# Nanobody variants against an Hpt domain-containing protein from Oscillibacter sp.

Target sequence: MTLDQFYRAVGGTAAEAAPRLGGADHALRFLRLFPLDDSFPQLSEALGRGDVQTAFRAAHTLKGVAANLGLERLRALASDMTECLRRGDLSGAQARLAETETAYRRVLAALEELK

Starting nanobody (VHH), numbered sequentially along the chain: QVQLVETGGGLVQAGGSLRLSCVASGGTYRIDAMGWFRQAPGKERDFVAGIDWEDGSTYYQDSVKGRFTISRDNAKNTVYLQMNSLKPEDTAVYYCKAFVRPPTNRSNYQRVWGRGTLVTVSS

Predicted starting complex, target first:
């Protein structure tokens, strides 16, 4: 799987990652470390226990990480959840969790094949 | 069950060096990535350095770049952190972390933390 095929599979663009990561040839390195990021599991766990503050910080971090890596689909979903949580709308964020998890797992699966 | 054990922490004077080790053990998992995180008193746990297990690509937080080096020994399932030019602000508990997948059912991945090792840098 090429880098272009990877971004098409996950709904993103390498072009948006390159300026933030110091050039296009660095984007792949940052992508390989994405599995170490805890933001999504932290978001999921906090929503499960109704902890709006913790969920907000996790969603906001996930949004930032996804933005830096050019993962536009995941960034947009995380952004929507962040805005729900900013206004205290726990139910709105919970309703978005399944779609966000699908996008997240697609990234992890595509990373396995990028090599 | 994958377990991570860190060693090599201790007390060191500013300007000194330490080398941390983290051994992954516990069966048949494939390591995809490992990294080091640290938590200073009263602060959140922060990323320090990471390494992709397949190709050895490395990544560093800006504050440690040029001073710290992450490396691995695939045969020993071990990740290292060489810390040079240590400063008092590097004082923290250092945690090893791994992302692993079983050889079967690769969607059943796990993130595993070590117990931590204390690094104290005196001025």
């Amino acid at each position: 799987m090429t880098l272009d095929q990877f971004y098409r599979a996950v709904g993103g663009t390498a072009a948006e990652a390159a300026p933030r990561l110091g050039g296009a040839d660095h984007a792949l390195r940052f992508l390989r470390l994405f599995p170490l990021d805890d933001s999504f599991p932290q978001l999921s766990e906090a929503l499960g226990r109704g902890d709006v503050q913790t969920a907000f910080r996790a969603a906001h971090t996930l949004k930032g990480v996804a933005a830096n890596l050019g993962l536009e689909r995941l960034r947009a979903l995380a952004s929507d959840m962040t805005e729900c949580l900013r206004r205290g709308d726990l139910s709105g964020a919970q309703a978005r969790l399944a779609e966000t998890e699908t996008a997240y797992r697609r990234v992890l699966a595509a990373l396995e094949e990028l090599k | 069950q994958v377990q991570l054990v860190e060693t090599g922490g201790g007390l060191v004077q500013a300007g000194g060096s330490l080398r941390l080790s983290c051994v992954a053990s516990g069966g048949t998992y494939r390591i995809d990535a490992m990294g080091w995180f640290r938590q200073a008193p009263g602060k959140e746990r922060d990323f320090v350095a990471g390494i992709d297990w397949e190709d050895g690509s490395t990544y560093y937080q800006d504050s440690v770049k040029g001073r710290f080096t992450i490396s691995r020994d695939n045969a020993k399932n071990t990740v290292y952190l060489q810390m040079n030019s240590l400063k008092p602000e590097d004082t923290a508990v250092y945690y090893c972390k791994a992302f692993v997948r079983p050889p079967t059912n690769r969607s059943n991945y796990q993130r595993v933390w070590g117990r931590g090792t204390l690094v104290t840098v005196s001025s």

All structures and effects on binding were computed, and none has been tested by experiment.

## 1. G35V

Predicted binding was reduced by the nanobody mutation G35V. In the starting design, this CDR1 glycine only grazed target L36, and with valine the complex could not be modeled reliably. A branched side chain may have lacked room here. The starting sequence remained the working design.

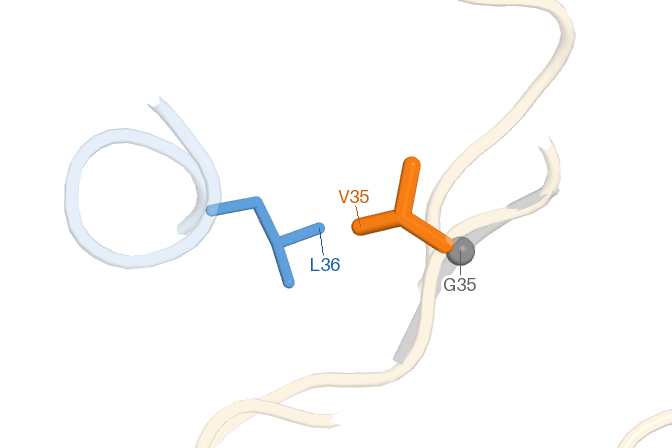
G35V beside target L36, with the variant superimposed on the earlier pose (old side chain gray, new one orange, target residues blue). Only one of the repeated predictions is pictured each time, with dashes for its possible hydrogen bonds; only those that persist from model to model count as bonds in the text.

## 2. F99W and R111L

The CDR3 pair F99W and R111L gave a poorer predicted binder and was discarded. F99 had rested against target P35 and L108. R111 had formed hydrogen bonds to the target backbone at P35 and D37 and to Y104, a salt bridge with D38, and a contact with P41. Leucine lacks the groups for those polar bonds, but no dependable pose emerged, and the two mutations could not be judged separately.

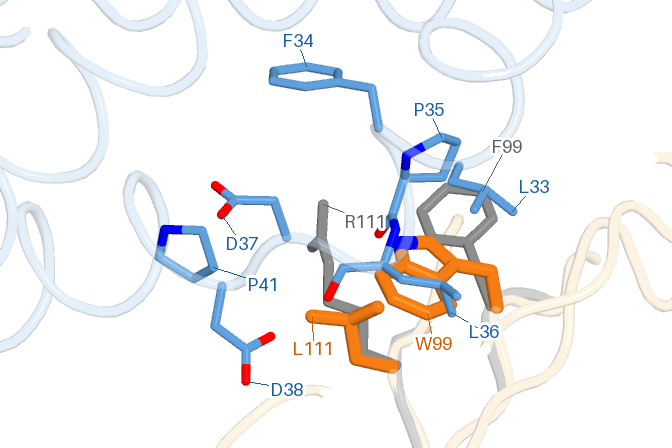
F99W and R111L superimposed on the earlier pose, with target residues including P35, D37, D38 and P41.

## 3. G50S

G50S, in CDR2, was disfavored by the calculation and dropped. The glycine had made only marginal contact with target L33, and the serine variant's placement was uncertain. A hydroxyl may have been poorly accommodated so near a hydrophobic side chain.

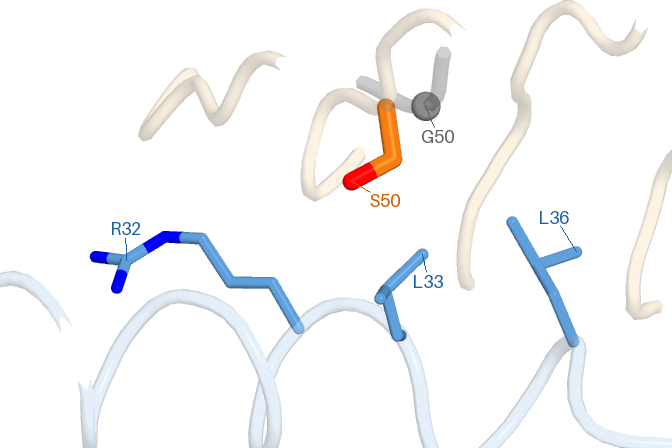
G50S with target R32, L33 and L36.

## 4. R111V

R111V on its own was expected to hurt binding, and arginine was kept. No trustworthy pose was obtained. Short, uncharged valine could neither pair with target D38 nor donate side-chain hydrogen bonds to P35, D37 and Y104, which probably explained the loss.

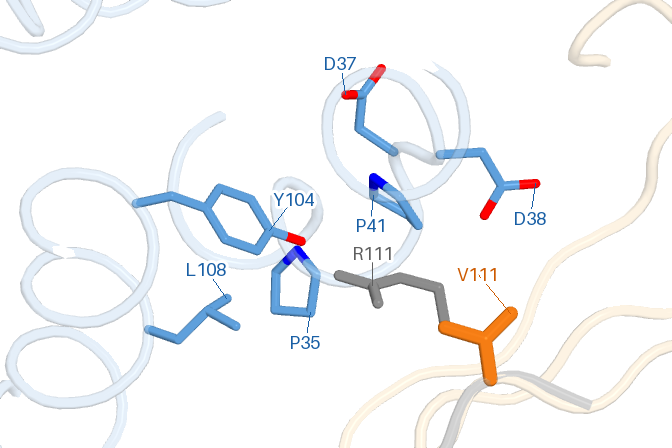
R111V superimposed on the earlier pose, near target P35, D37, D38 and Y104.

## 5. A33P

Predicted binding was greatly improved by A33P in CDR1. Alanine had contacted only target L36, whereas proline lay against L33, P35 and L36. The ring plausibly filled more of this hydrophobic helical surface. Elsewhere, nanobody R111 gained packing against target D38, and nanobody Y109 lost its contact with target R105. This variant became the working design.

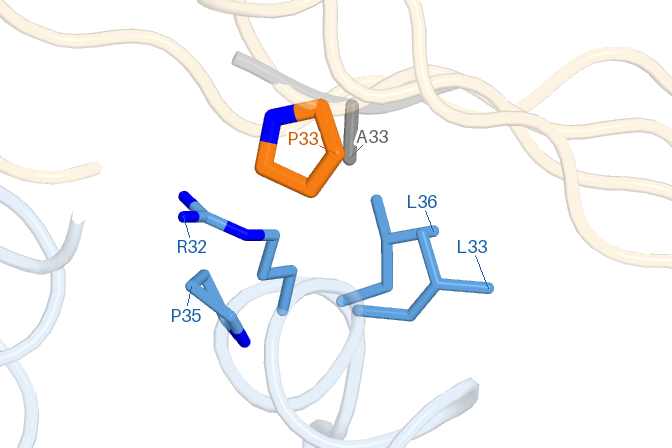
A33P with target R32, L33, P35 and L36.

## 6. F99N

F99N had a strongly negative predicted effect and was not retained. In the working design, the phenyl ring lay against target P35, while the asparagine variant had no well-defined binding mode. A small polar amide was probably a poor substitute on this nonpolar surface.

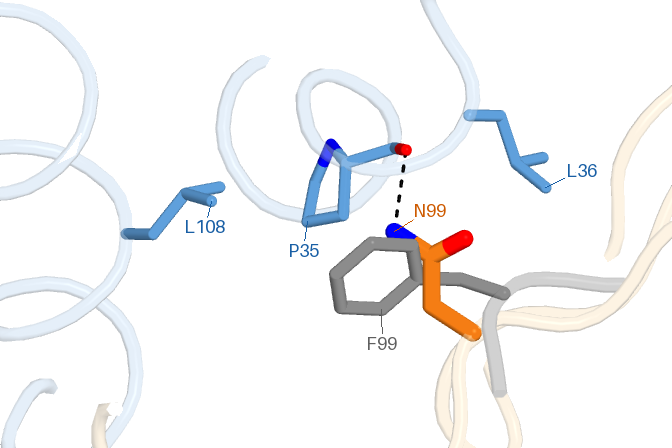
F99N with target P35, L36 and L108.

## 7. G35V

Introduced alongside P33, G35V gave a much poorer predicted binder than the working design. Glycine's light contact with target L36 again gave way to an unreliable model. The result in both backgrounds suggested limited space at this position, and glycine stayed.

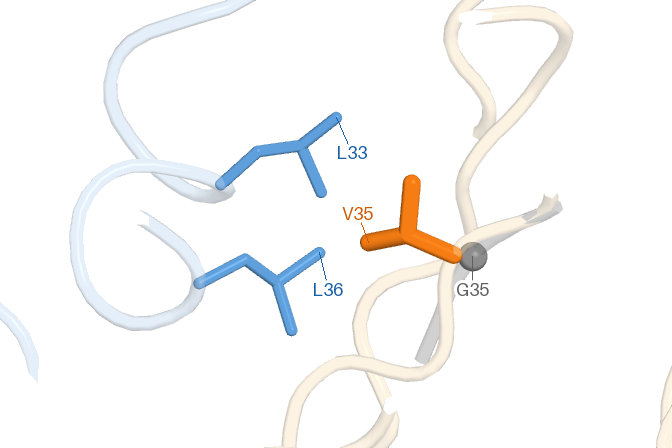
G35V superimposed on the earlier pose, beside target L33 and L36.

## 8. F99W

F99W alone was strongly disfavored by the calculation and set aside. Phenylalanine had contacted target P35, but the tryptophan variant could not be positioned with confidence. Aromatic character was therefore not enough, perhaps because the larger indole did not fit the same space.

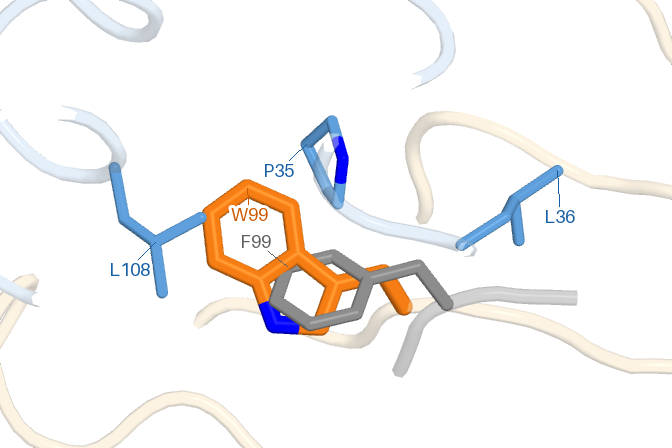
F99W with target P35, L36 and L108.

## 9. K97L

Predicted binding fell sharply with K97L in CDR3, so lysine was retained. It had lain along target L36, donated a hydrogen bond to that residue's backbone and formed a salt bridge with D38. The variant yielded no credible pose. Leucine offered a hydrocarbon surface but no charged amine, suggesting that the polar bonds mattered.

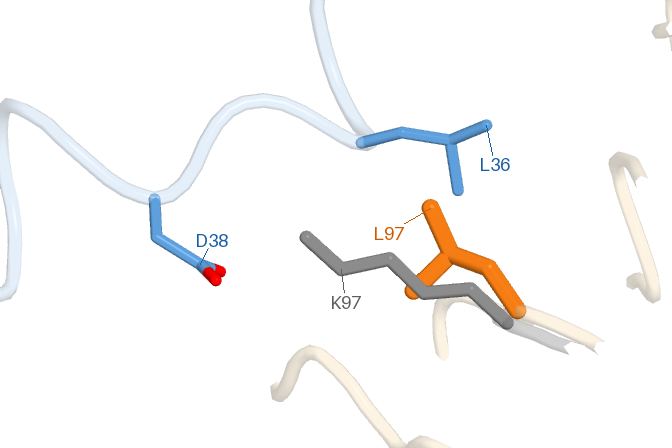
K97L superimposed on the earlier pose, with target L36 and D38.

## 10. R111M

R111M was expected to hurt binding substantially and was not adopted. Arginine had contacted target D38 and P41, paired with the D38 charge, and hydrogen-bonded to P35, D37 and Y104. With methionine, the pose was unresolved. A long, flexible side chain apparently could not stand in for the guanidinium group.

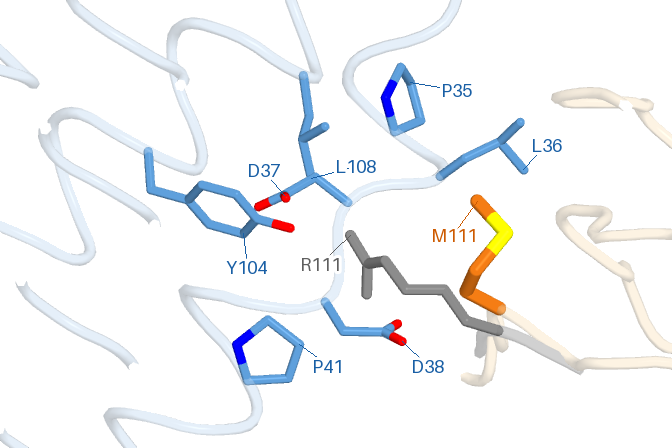
R111M superimposed on the earlier pose, near target P35, D37, D38, P41 and Y104.

## 11. I51F

Predicted binding was essentially unchanged by I51F in CDR2. Both side chains were at most in glancing contact with target L33, so the ring added little to the interface. Nanobody D55 and Y109 gained packing against target R32 and R105, respectively, while nanobody R111 lost its packing against D38. The working design kept isoleucine.

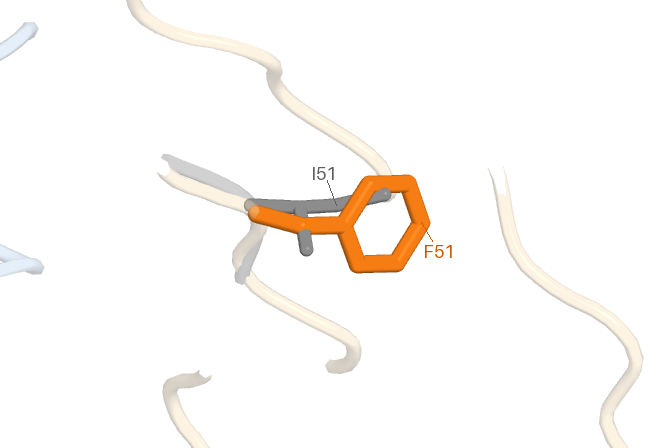
I51F, with no target residue close enough to be drawn.

## 12. T58A and Y59I

Together, T58A and Y59I in CDR2 gave a better predicted binder. T58 had made no consistent target contact, and A58 only brushed R29. I59 contacted target R29, F30 and L33, just as tyrosine had. Packing was lost between nanobody framework residue F47 and target L33, and between nanobody R111 and target D38. These contacts did not explain the gain, nor could this variant assign it to either mutation. Both entered the working design.

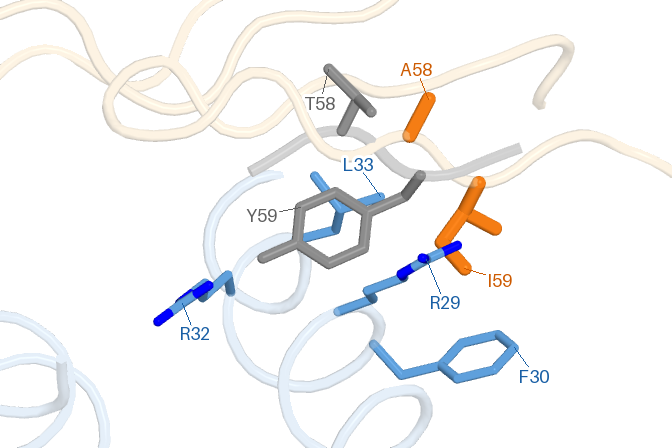
T58A and Y59I with target R29, F30, R32 and L33.

## 13. I59Y

The reversion I59Y, with A58 left in place, reduced predicted binding. Tyrosine kept the contacts with target R29, F30 and L33 and added a hydrogen bond to the R29 backbone, while nanobody R111 lost contact with target P41. The extra bond thus brought no net benefit. This comparison isolated a preference for isoleucine, possibly for its compact shape, and I59 was kept.

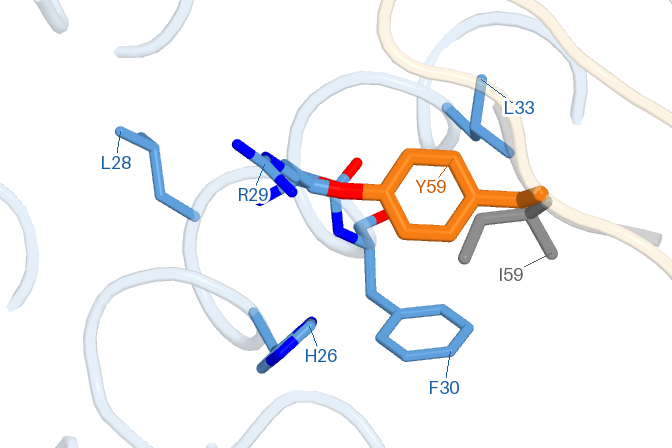
I59Y with target residues including R29, F30 and L33.

## 14. F99L

The predicted effect of F99L was strongly negative, and phenylalanine stayed. Its ring had spanned target P35 and L108, whereas the leucine variant gave no reliable complex. Taken with the asparagine and tryptophan results, this suggested a need for the size and flat shape of a phenyl ring as well as hydrophobicity.

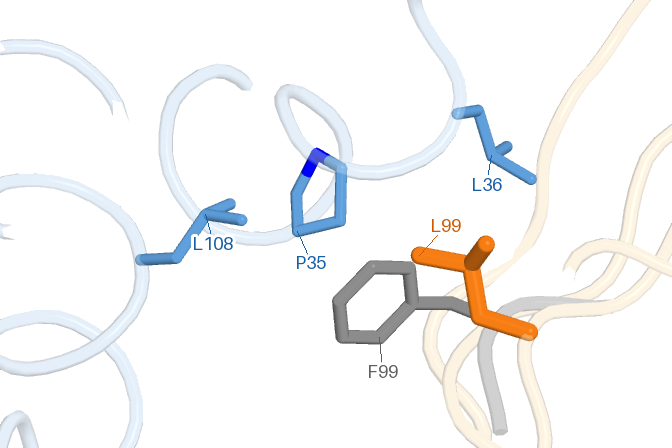
F99L with target P35, L36 and L108.

## 15. I59L and R111Y

Combining I59L with R111Y produced a far poorer predicted binder, and neither was carried forward. L59 still contacted target F30 and L33 but no longer R29. Y111 preserved the hydrogen bonds to target P35, D37 and Y104 and lay against P35, L36, D38 and P41, yet lacked the salt bridge with D38. Nanobody K97 also shifted its packing from target L36 to D38. The missing charge was a plausible cause, although the leucine could have contributed.

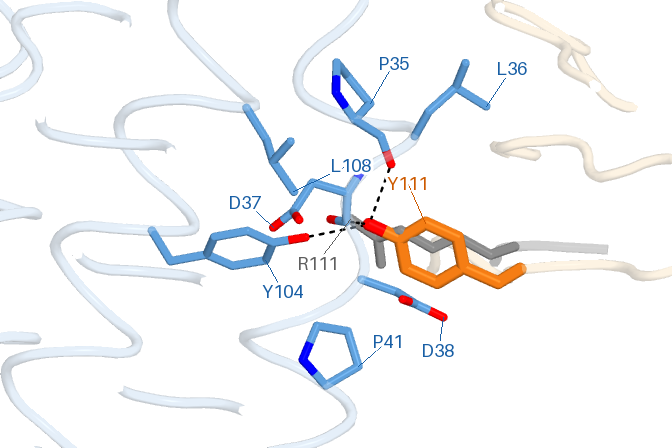
R111Y with target residues including P35, D37, D38, P41 and Y104.

## 16. R106P

R106P in CDR3 left predicted binding about the same. Arginine had contacted target E112 and formed a salt bridge with it, while proline had no lasting contact with the target. That ion pair appeared dispensable, perhaps because nanobody R101 also paired with E112. With no clear gain, the working design retained R106.

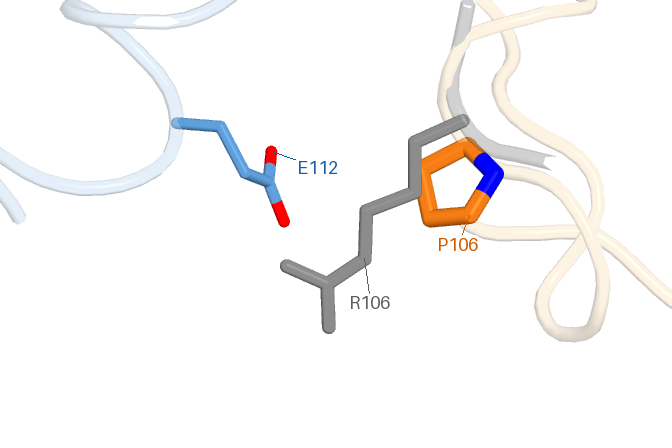
R106P with target E112.

## 17. K97H

The calculation strongly disfavored K97H, and lysine was again kept. No convincing pose was found to replace the one in which lysine engaged target L36 and D38. Histidine is shorter and mostly uncharged at neutral pH. Together with K97L, this pointed to a need for both reach and positive charge.

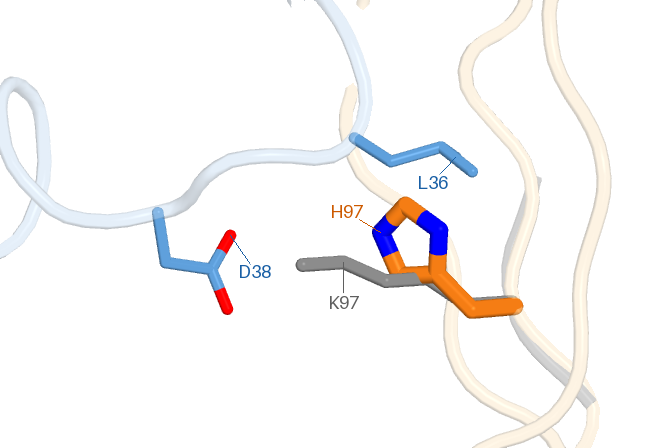
K97H superimposed on the earlier pose, with target L36 and D38.

## 18. P33Y

Predicted binding was greatly reduced by P33Y, which was discarded. Proline had nestled against target L33, P35 and L36, but the tyrosine variant's binding mode was uncertain. The bulky phenol probably exceeded the available space.

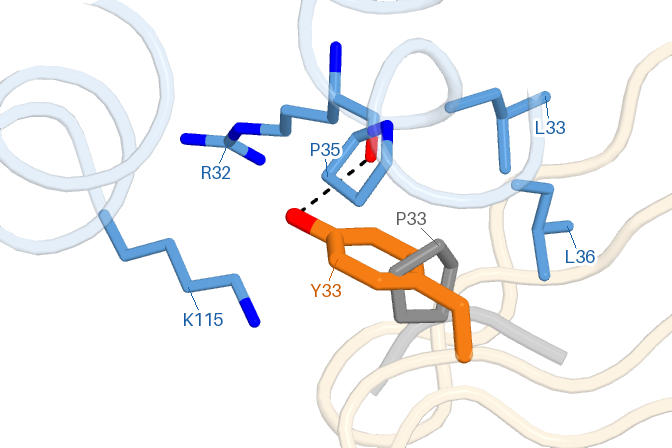
P33Y with target R32, L33, P35, L36 and K115.

## 19. P33V

P33V was favored by the calculation and became the working design. Valine kept the contacts with target L33 and L36 and gave up the one with P35, so the contacts alone did not account for the improvement. Its branched shape may have suited the two leucines better. Across alanine, proline, tyrosine and valine, the results were consistent with a preference for a compact nonpolar residue somewhat larger than alanine.

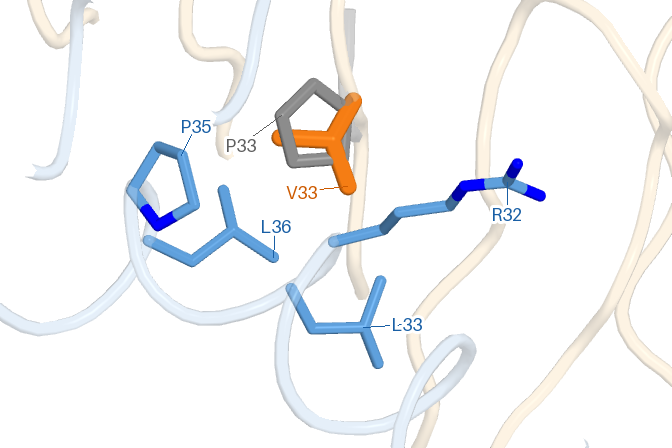
P33V with target R32, L33, P35 and L36.

## Final design and the target's preferences

The best design carried A33V, T58A and Y59I. It had a confidently modeled interface and was a much better predicted binder than the starting nanobody.

Final sequence: QVQLVETGGGLVQAGGSLRLSCVASGGTYRIDVMGWFRQAPGKERDFVAGIDWEDGSAIYQDSVKGRFTISRDNAKNTVYLQMNSLKPEDTAVYYCKAFVRPPTNRSNYQRVWGRGTLVTVSS

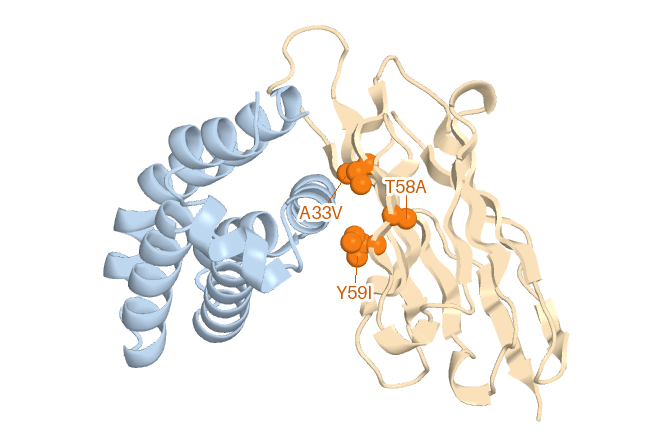
The final complex, with the target in pale blue, the nanobody in pale orange and the side chains that differ from the start as orange spheres.

The predictions favored closely fitting nonpolar side chains along the target's helical surface. Nanobody V33 suited target L33 and L36, I59 suited R29, F30 and L33, and F99 suited P35 and L108. Size and shape seemed to matter, since tyrosine was disfavored at positions 33 and 59, and smaller and larger residues alike were disfavored at 99. The separate contribution of A58 was not established.

Around target D38, the predictions favored long, positively charged hydrogen-bond donors. Nanobody K97 and R111 both paired with that aspartate and bonded to the nearby target backbone, and every variant replacing either had reduced predicted binding. By contrast, the salt bridge from nanobody R106 to target E112 could be lost at little predicted cost, and position 51 tolerated phenylalanine. Other final contacts, including nanobody D55 with target R32, R101 with L108 and E112, and Y109 with R105 and L108, were not probed by mutation.

Overall, the calculations favored keeping K97, F99 and R111, placing compact branched residues at 33 and 59, and avoiding added bulk at G35 and G50, next to the target's leucines.